Minibinder variants against a Halothiobacillus Roadblock/LC7 family protein

A tryptophan sits in the middle of this target's binding site, on a strand whose backbone can pair with a binder and whose neighbors include hydrophobic stretches of helix. The target is a Roadblock/LC7 family protein from Halothiobacillus, and the binder is a 64-residue minibinder. All structures and binding outcomes here are computed, not measured.

Target sequence: MRYIGKLMKMPGVIAAGYFTYKGEIRDYMGSLSKTEAQRLAAMCYANLRMVRMQGNMLEALTAYKPNQEYCGLHSANGWIVRGAQKSICVVSDSFCILNNIDGSLNAILHLMLNETKEAQDHLI

Starting binder: MRRRTVRVLAPDGSVVPLTVFLEPGPVEFYILLPDDRVIAAAEEDGEVVPERVMTLEEARERLE

Computed backbone of the complex, before any changes:
């Protein structure tokens, strides 16, 4: 199910969309230009890929884990950045940008996680 | 919005360079892991300060 429309109805949301496995934007809604949105989608994908690559590389190099606090970056499924005025939330292949004054990151994250979980359960 | 590179130091000692388009100023970063785990880090004055892995519920309280 597509939930970009649900995100756009949340207070403070500036933009939301999906990105492909190549970092290309899909199903975008929002006030950013097409070029800005594409650049943002590429950033969202690249960051998630970088996190996973670093986790895989470290795990391969350290075949032994003496500490139980190893965090498992190779399995990351999203990321959030909260800036001074705007925030970006990425879950799976979806992103959402919101204004900090009017929007709630907690509410956005909750919605995105629930929608992603329902999609994954359906595919099982 | 400006392109910035933030270096996140994870609890396992790895350094992950991430790129964001945001205004200047401090940022808080969260990496979402499976099984309701989250890594939080913040950048202030060009230095990222990592914290231990926390639960999703703890992270959501910070995001309120």
């Amino acid at each position: 199910m597509r939930y970009i429309g649900k995100l756009m109805k949340m207070p403070g949301v500036i933009a939301a969309g999906y990105f492909t496995y190549k970092g290309e934007i899909r199903d975008y809604m929002g006030s950013l230009s097409k070029t800005e949105a594409q650049r943002l989608a590429a950033m969202c994908y690249a960051n998630l890929r970088m996190v996973r690559m670093q986790g895989n590389m470290l795990e391969a190099l350290t075949a032994y884990k003496p500490n139980q606090e190893y965090c498992g970056l190779h399995s990351a499924n999203g990321w959030i950045v909260r800036g001074a005025q705007k925030s970006i939330c990425v879950v799976s292949d979806s992103f959402c940008i919101l204004n900090n004054i009017d929007g709630s990151l907690n509410a956005i994250l909750h919605l995105m996680l629930n929608e992603t979980k329902e999609a994954q359960d359906h595919l099982i | 919005m400006r392109r910035r590179t933030v270096r996140v130091l994870a609890p396992d000692g790895s350094v992950v360079p991430l790129t964001v388009f945001l205004e200047p100023g401090p940022v808080e970063f969260y990496i979402l892991l499976p099984d309701d785990r989250v890594i939080a880090a913040a950048e202030e004055d060009g230095e990222v300060v990592p914290e231990r892995v926390m639960t999703l519920e703890e992270a959501r309280e910070r995001l309120e």

At the start, binder E28, Y30 and L32 pair their backbone with the target strand around that tryptophan, W79. Each step makes replacements in the incumbent, the best binder so far, and they carry forward only if the variant displaces it.

Step 1 makes V16H and F29W. V16 touches target M50, V51 and Q54, and F29 touches target W79 and V81. Set against the incumbent, the variant is indistinguishable in predicted binding. H16 moves to target L58 and W29 adds target N47, so the larger ring seems to fit without a net benefit from the pair.

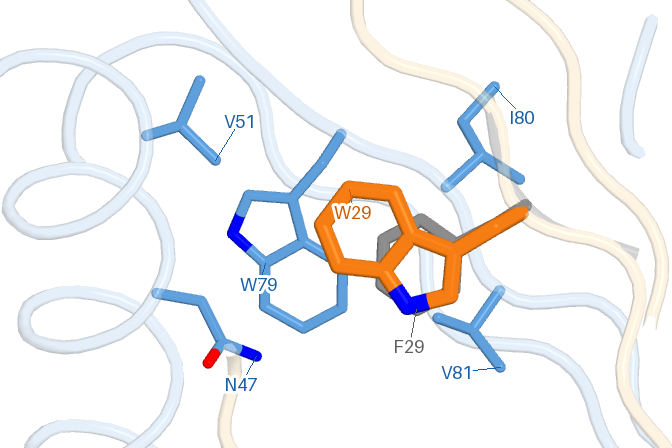
F29W near target N47, W79 and V81, with the old side chain gray, the new one orange and target residues blue. Each close-up shows one of several predicted models, with close polar atoms joined by dashes; the discussion ignores those that don't recur across predictions.

Step 2 makes A10L and E64W. A10 grazes target C71 and L73, and E64 rests on target N106. According to the structural model, binding is essentially unaffected. L10 reaches target L73 and the W64 backbone hydrogen-bonds to target S104, but binder I31 loses L73, perhaps offsetting the gains.

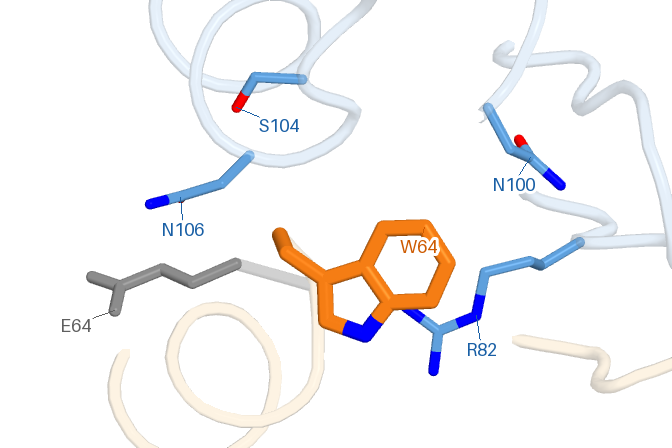
E64W near target R82, S104 and N106.

Step 3 makes L18M and R62K. L18 lies against target N47, and the R62 backbone hydrogen-bonds to target R82. With both present, the binder's hold is expected to stay about the same. M18 adds target W79, and K62 keeps the bond, which plausibly needs no particular side chain.

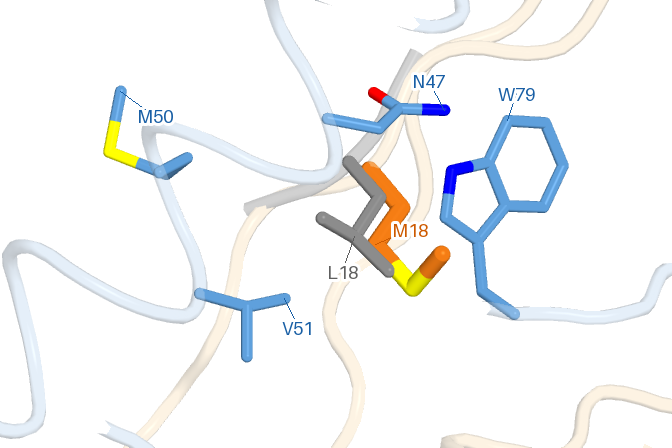
L18M near target N47, M50 and W79.

Step 4 makes L22F and E64R. L22 touches target V81, K86 and I88, and E64 touches target N106. Predicted association is on par with the incumbent. Both new residues keep those partners and F22 adds target G83, suggesting room for a larger hydrophobic group.

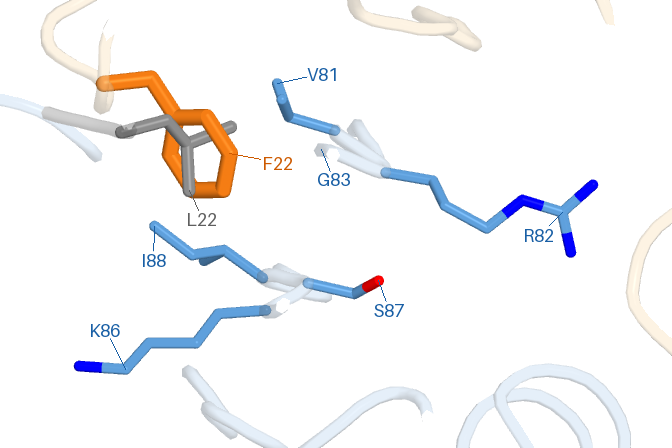
L22F near target V81, G83, K86 and I88.

Step 5 makes F29L and L33R. F29 contacts target W79 and V81, and L33 contacts target C71, L73 and A76. Compared with the incumbent, predicted binding is inferior. L29 only skims the target strand, while R33 trades its old packing for target G72 and a hydrogen bond to the C71 backbone. A charged group probably suits this nonpolar patch poorly.

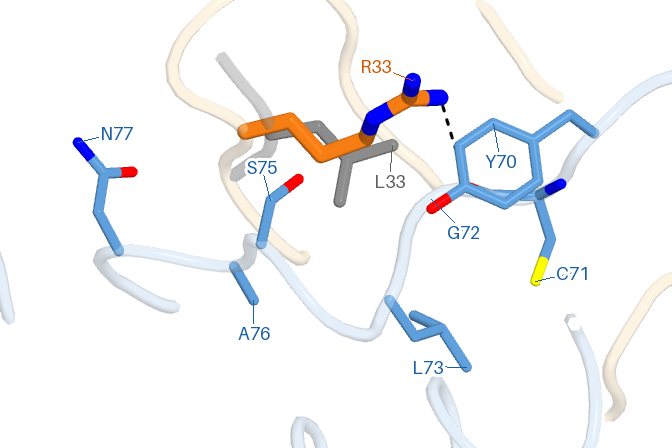
L33R near target C71, G72, L73 and A76.

Step 6 makes L32I and L63P. L32 pairs with the backbone of target N77 and G78, and L63 sits against target L105 and N106. In the model, binding decreases sharply. I32 keeps the pairing and adds target W79 and I80, but P63 has no lasting contact, and binder R60 loses its hydrogen bonds to target N106 and H110. Proline likely unsettles the binder's C-terminal end.

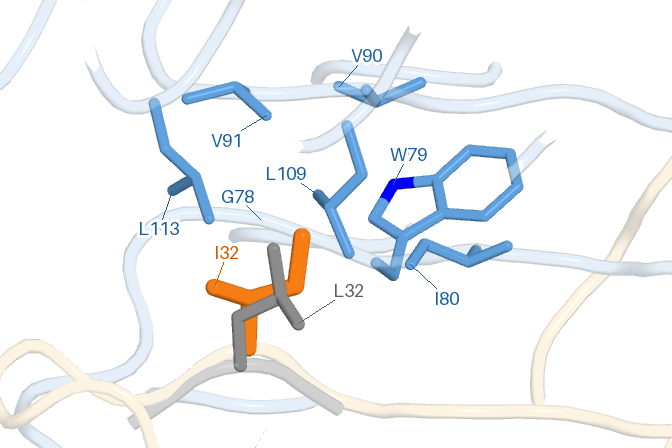
L32I near target G78, W79 and I80.

Step 7 makes E23P and F29L. E23 hydrogen-bonds to the backbone of target A84, Q85 and K86, and F29 touches target W79 and V81. With this pair present, the hold is predicted to tighten, and the variant becomes the incumbent. P23 settles on target V81, while L29 makes only glancing contact. The binder's second strand also sits differently, with L18 against target Q54 and F21 against target M43, A46, N47 and M50. Proline may stiffen the loop in a useful shape, though its effect is not isolated.

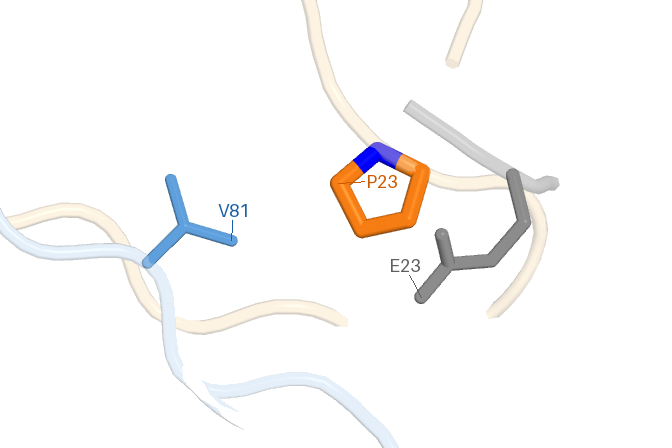
E23P beside target V81, with the old binder laid onto the new pose.

Step 8 makes L18K and P23T. L18 touches target Q54, and P23 touches target V81. Predicted association is strongly disfavored relative to the incumbent. K18 finds no stable partner, T23 just brushes target G83, and the binder shifts position. Losing nonpolar packing at both positions is a likely cause.

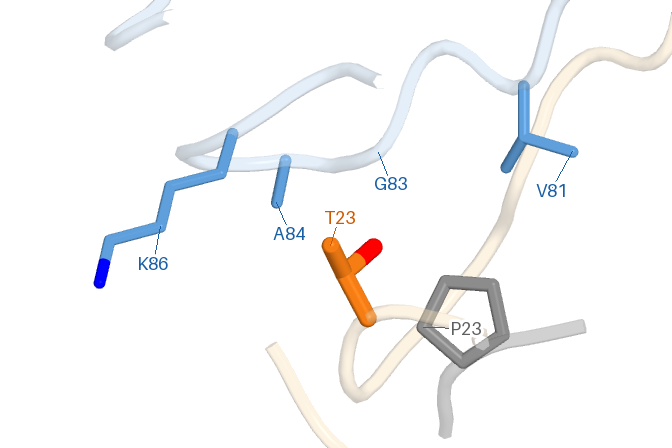
P23T near target V81, G83 and A84.

Step 9 makes L18A and L63Y. L18 touches target Q54, while L63 touches target L105 and N106 and pairs with the latter's backbone. Against the incumbent, computed binding is far inferior. A18 hardly reaches its partner. Y63 packs and hydrogen-bonds with target R82 and N106, but binder E28 loses its salt bridge to target R82, and binder R60 its hydrogen bonds. The bulky ring may disturb its neighbors.

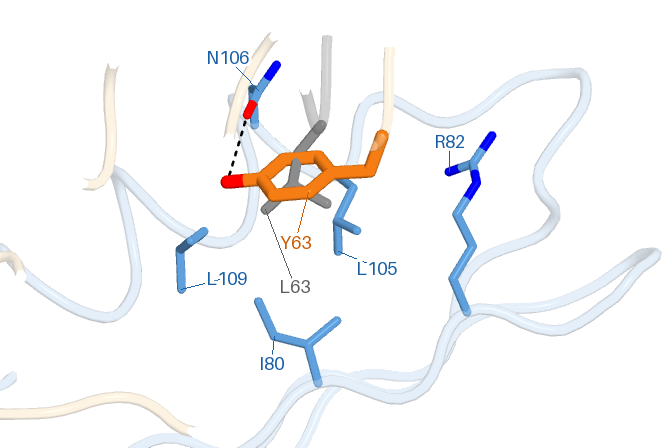
L63Y near target R82, L105 and N106.

Step 10 makes L32V and L63E. L32 pairs with target N77 and G78, and L63 rests on target L105 and N106. According to the model, binding decreases. V32 keeps the pairing and adds target I80, whereas E63 retains only its packing against target N106. A carboxylate is probably a poor partner for the target's leucine.

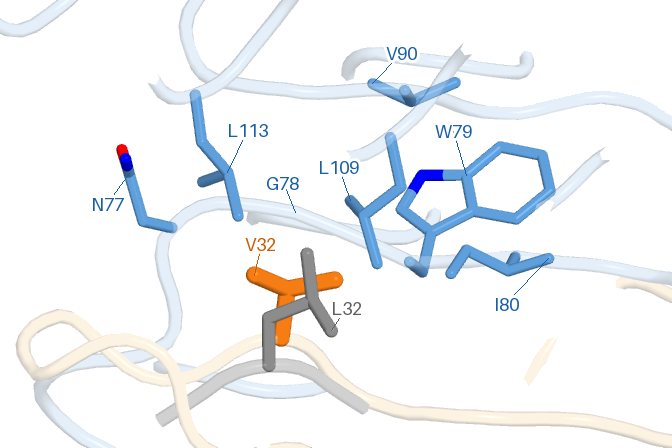
L32V near target N77, G78 and I80.

Step 11 makes T19I and L22E. The T19 backbone hydrogen-bonds to target Q54, and L22 touches target V81. With these in place, the hold is expected to loosen. I19 meets target M43 and moves its backbone bond to target N47, while E22 makes no sustained contact. Charge beside the target's valine and a displaced strand could both contribute.

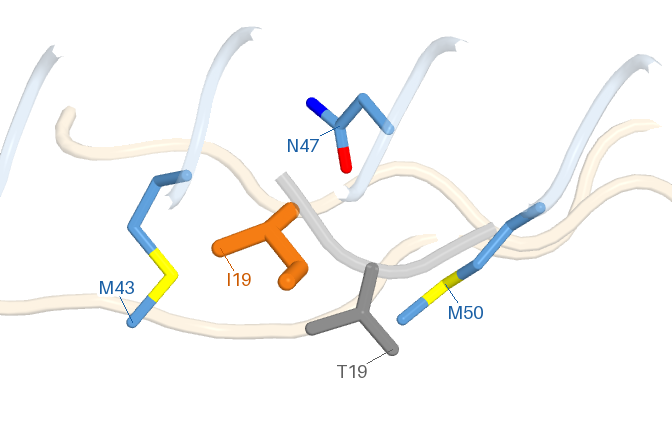
T19I near target M43, N47 and M50, with the old binder laid onto the new pose.

Step 12 makes A10L and E64R. A10 touches target C71, and E64 touches target N106. Predicted association is favored over the incumbent, so both carry forward. L10 spans target C71 and L73, and R64 stays on target N106. Leucine plausibly fills the hydrophobic patch better. Each replacement appears in an earlier tie, so the pairing or the changed background may matter.

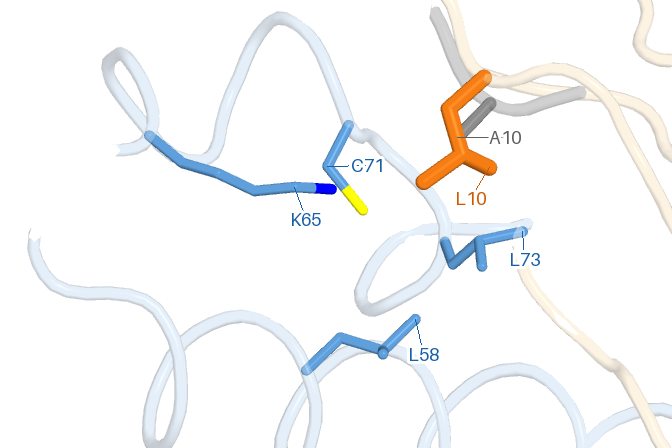
A10L near target L58, C71 and L73.

Step 13 makes L10M and L63R. L10 contacts target C71 and L73, and L63 contacts target L105 and N106. Set against the incumbent, the variant is far inferior in predicted binding. M10 keeps only target L73, R63 comes away from the surface, and binder R60 loses its packing against target N106 and H110. This again suggests that the leucine anchors the binder's end.

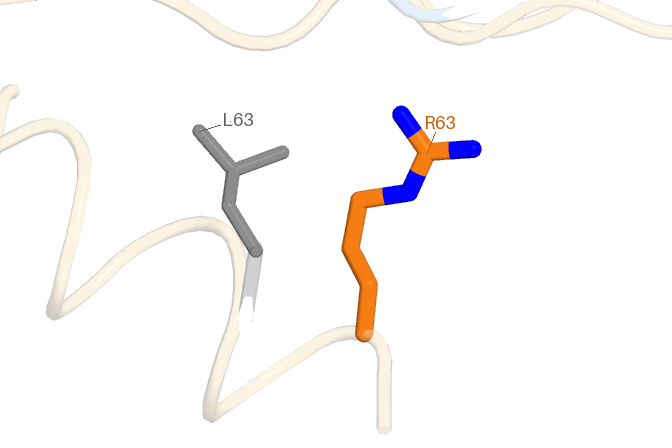
L63R, with the old binder laid onto the new pose and no target residue close enough to draw.

Step 14 makes F21S and P34H. F21 covers target M43, A46, N47 and M50, and P34 touches target S75. The structural model has binding about unchanged. S21 keeps target M43 and a backbone hydrogen bond to target N47, and H34 stays on target S75. Despite its broad contact, the aromatic ring appears dispensable.

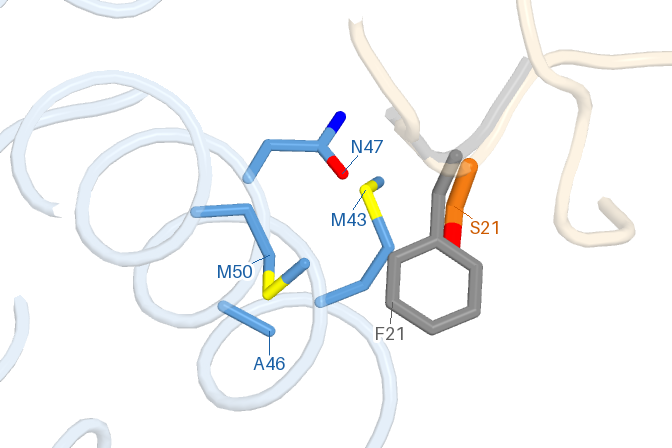
F21S near target M43, A46, N47 and M50.

Step 15 makes F21L and I31S. F21 covers that same stretch of target helix, and I31 touches target V51 and L73. Given both, the hold is predicted to loosen. L21 keeps most of the ring's partners, but S31 makes only faint contact and binder L10 loses target L73. Since binder position 21 tolerates even serine, polarity at 31 is the likelier cause.

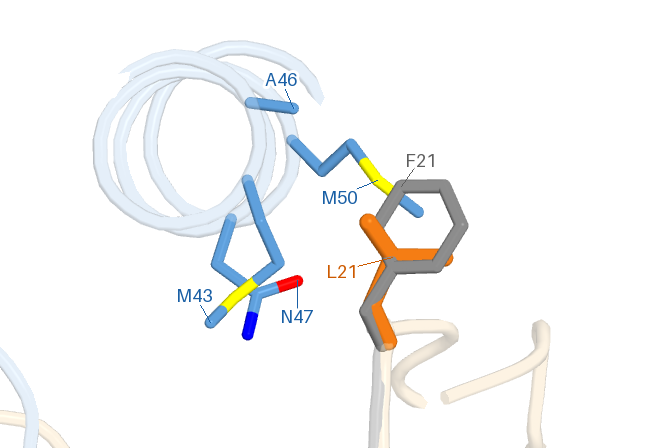
F21L near target M43, A46, N47 and M50.

Step 16 makes D12A and R62A. D12 grazes target Y70, and the R62 backbone hydrogen-bonds to target R82. Modelled association is on par with the incumbent. A12 lies against target E69 and Y70, and A62 keeps the backbone bond, so neither charge seems essential.

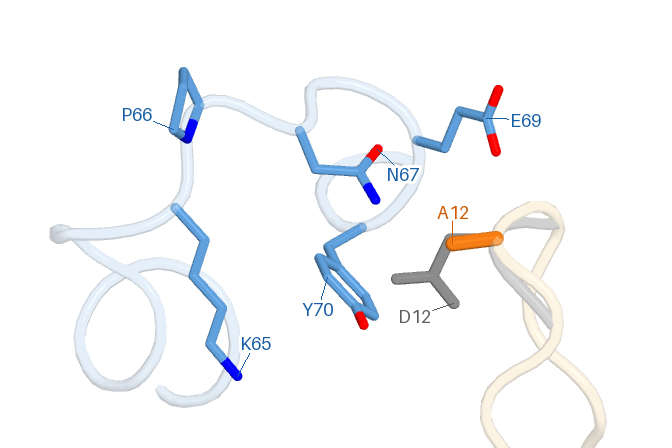
D12A near target K65, E69 and Y70.

Step 17 makes I31V and R62G. I31 contacts target V51 and L73, and R62 has its backbone bond to target R82. Compared with the incumbent, predicted binding is superior, and the variant takes over. V31 touches the target only lightly and G62 loses the bond, so their own contacts do not explain the gain. Binder R60 adds target L109 and a backbone bond to target N106, perhaps because glycine lets the helix end resettle.

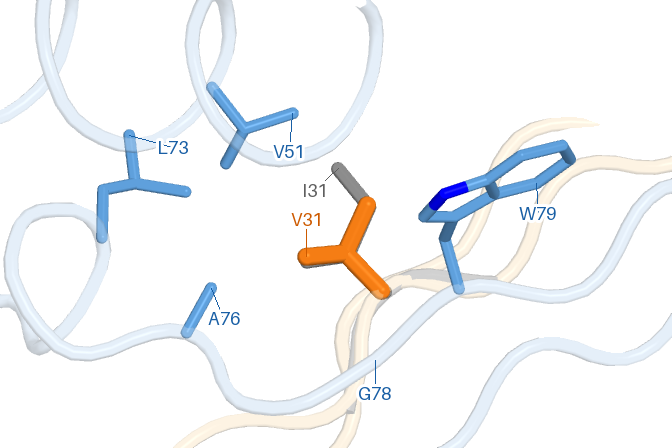
I31V near target V51, L73 and W79.

Step 18 makes L18I and R60L. L18 touches target V51 and Q54, while R60 lies across target N106, L109 and H110 and hydrogen-bonds to the asparagine. According to the model, binding decreases. I18 only skims target Q54 and L73, and L60 keeps the packing and backbone bond but lacks the side-chain hydrogen bond. Either loss could be responsible.

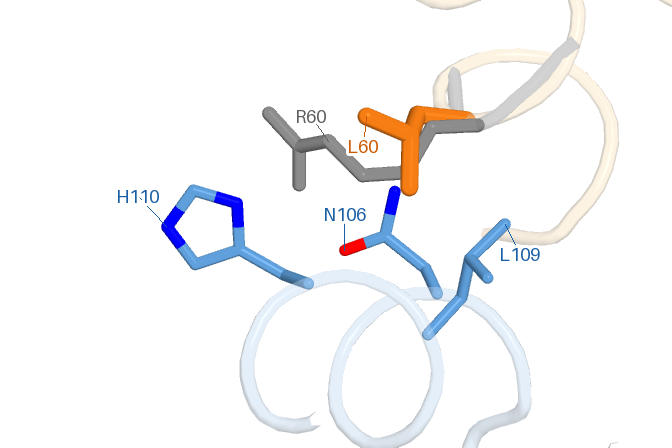
R60L near target N106, L109 and H110.

The best design overall is the step 17 variant, which carries A10L, E23P, F29L, I31V, R62G and E64R and is predicted to bind far better than the start.

Final binder: MRRRTVRVLLPDGSVVPLTVFLPPGPVELYVLLPDDRVIAAAEEDGEVVPERVMTLEEAREGLR

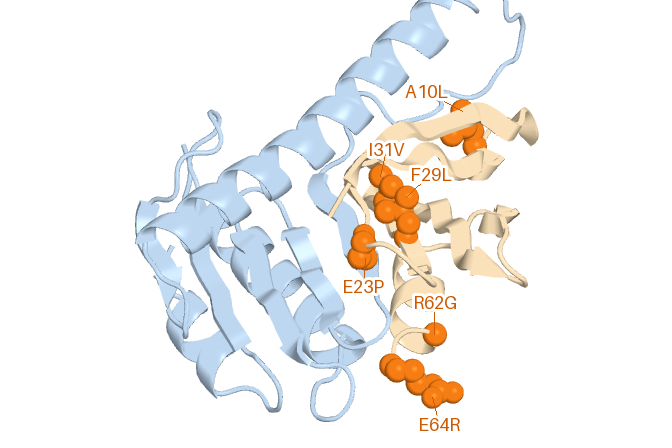
The whole final complex, with the target pale blue, the binder pale orange and side chains that differ from the start as orange spheres.

The predictions favor a binder that pairs its backbone at positions 28, 30 and 32 with target R82, I80, G78 and N77, and surrounds that pairing with nonpolar side chains. Binder L10 and L33 meet target L73, binder L18 meets target V51 and Q54, and a hydrophobic residue at 22 joins proline at 23 on target V81. Binder R60 and L63 hold the target helix from L105 to H110, with arginine supplying a hydrogen bond and leucine the packing. Binder position 31 appears to want a nonpolar side chain, for which valine suffices, while 12, 21 and 62 tolerate small residues.

Because replacements come in pairs, individual effects remain inferences. The most consistent warning is at binder position 63, where every variant that gives up leucine is predicted to bind less well. The predictions also argue against charge at binder positions 18, 22 and 33, a shortened or beta-branched side chain at 18, and a polar one at 31.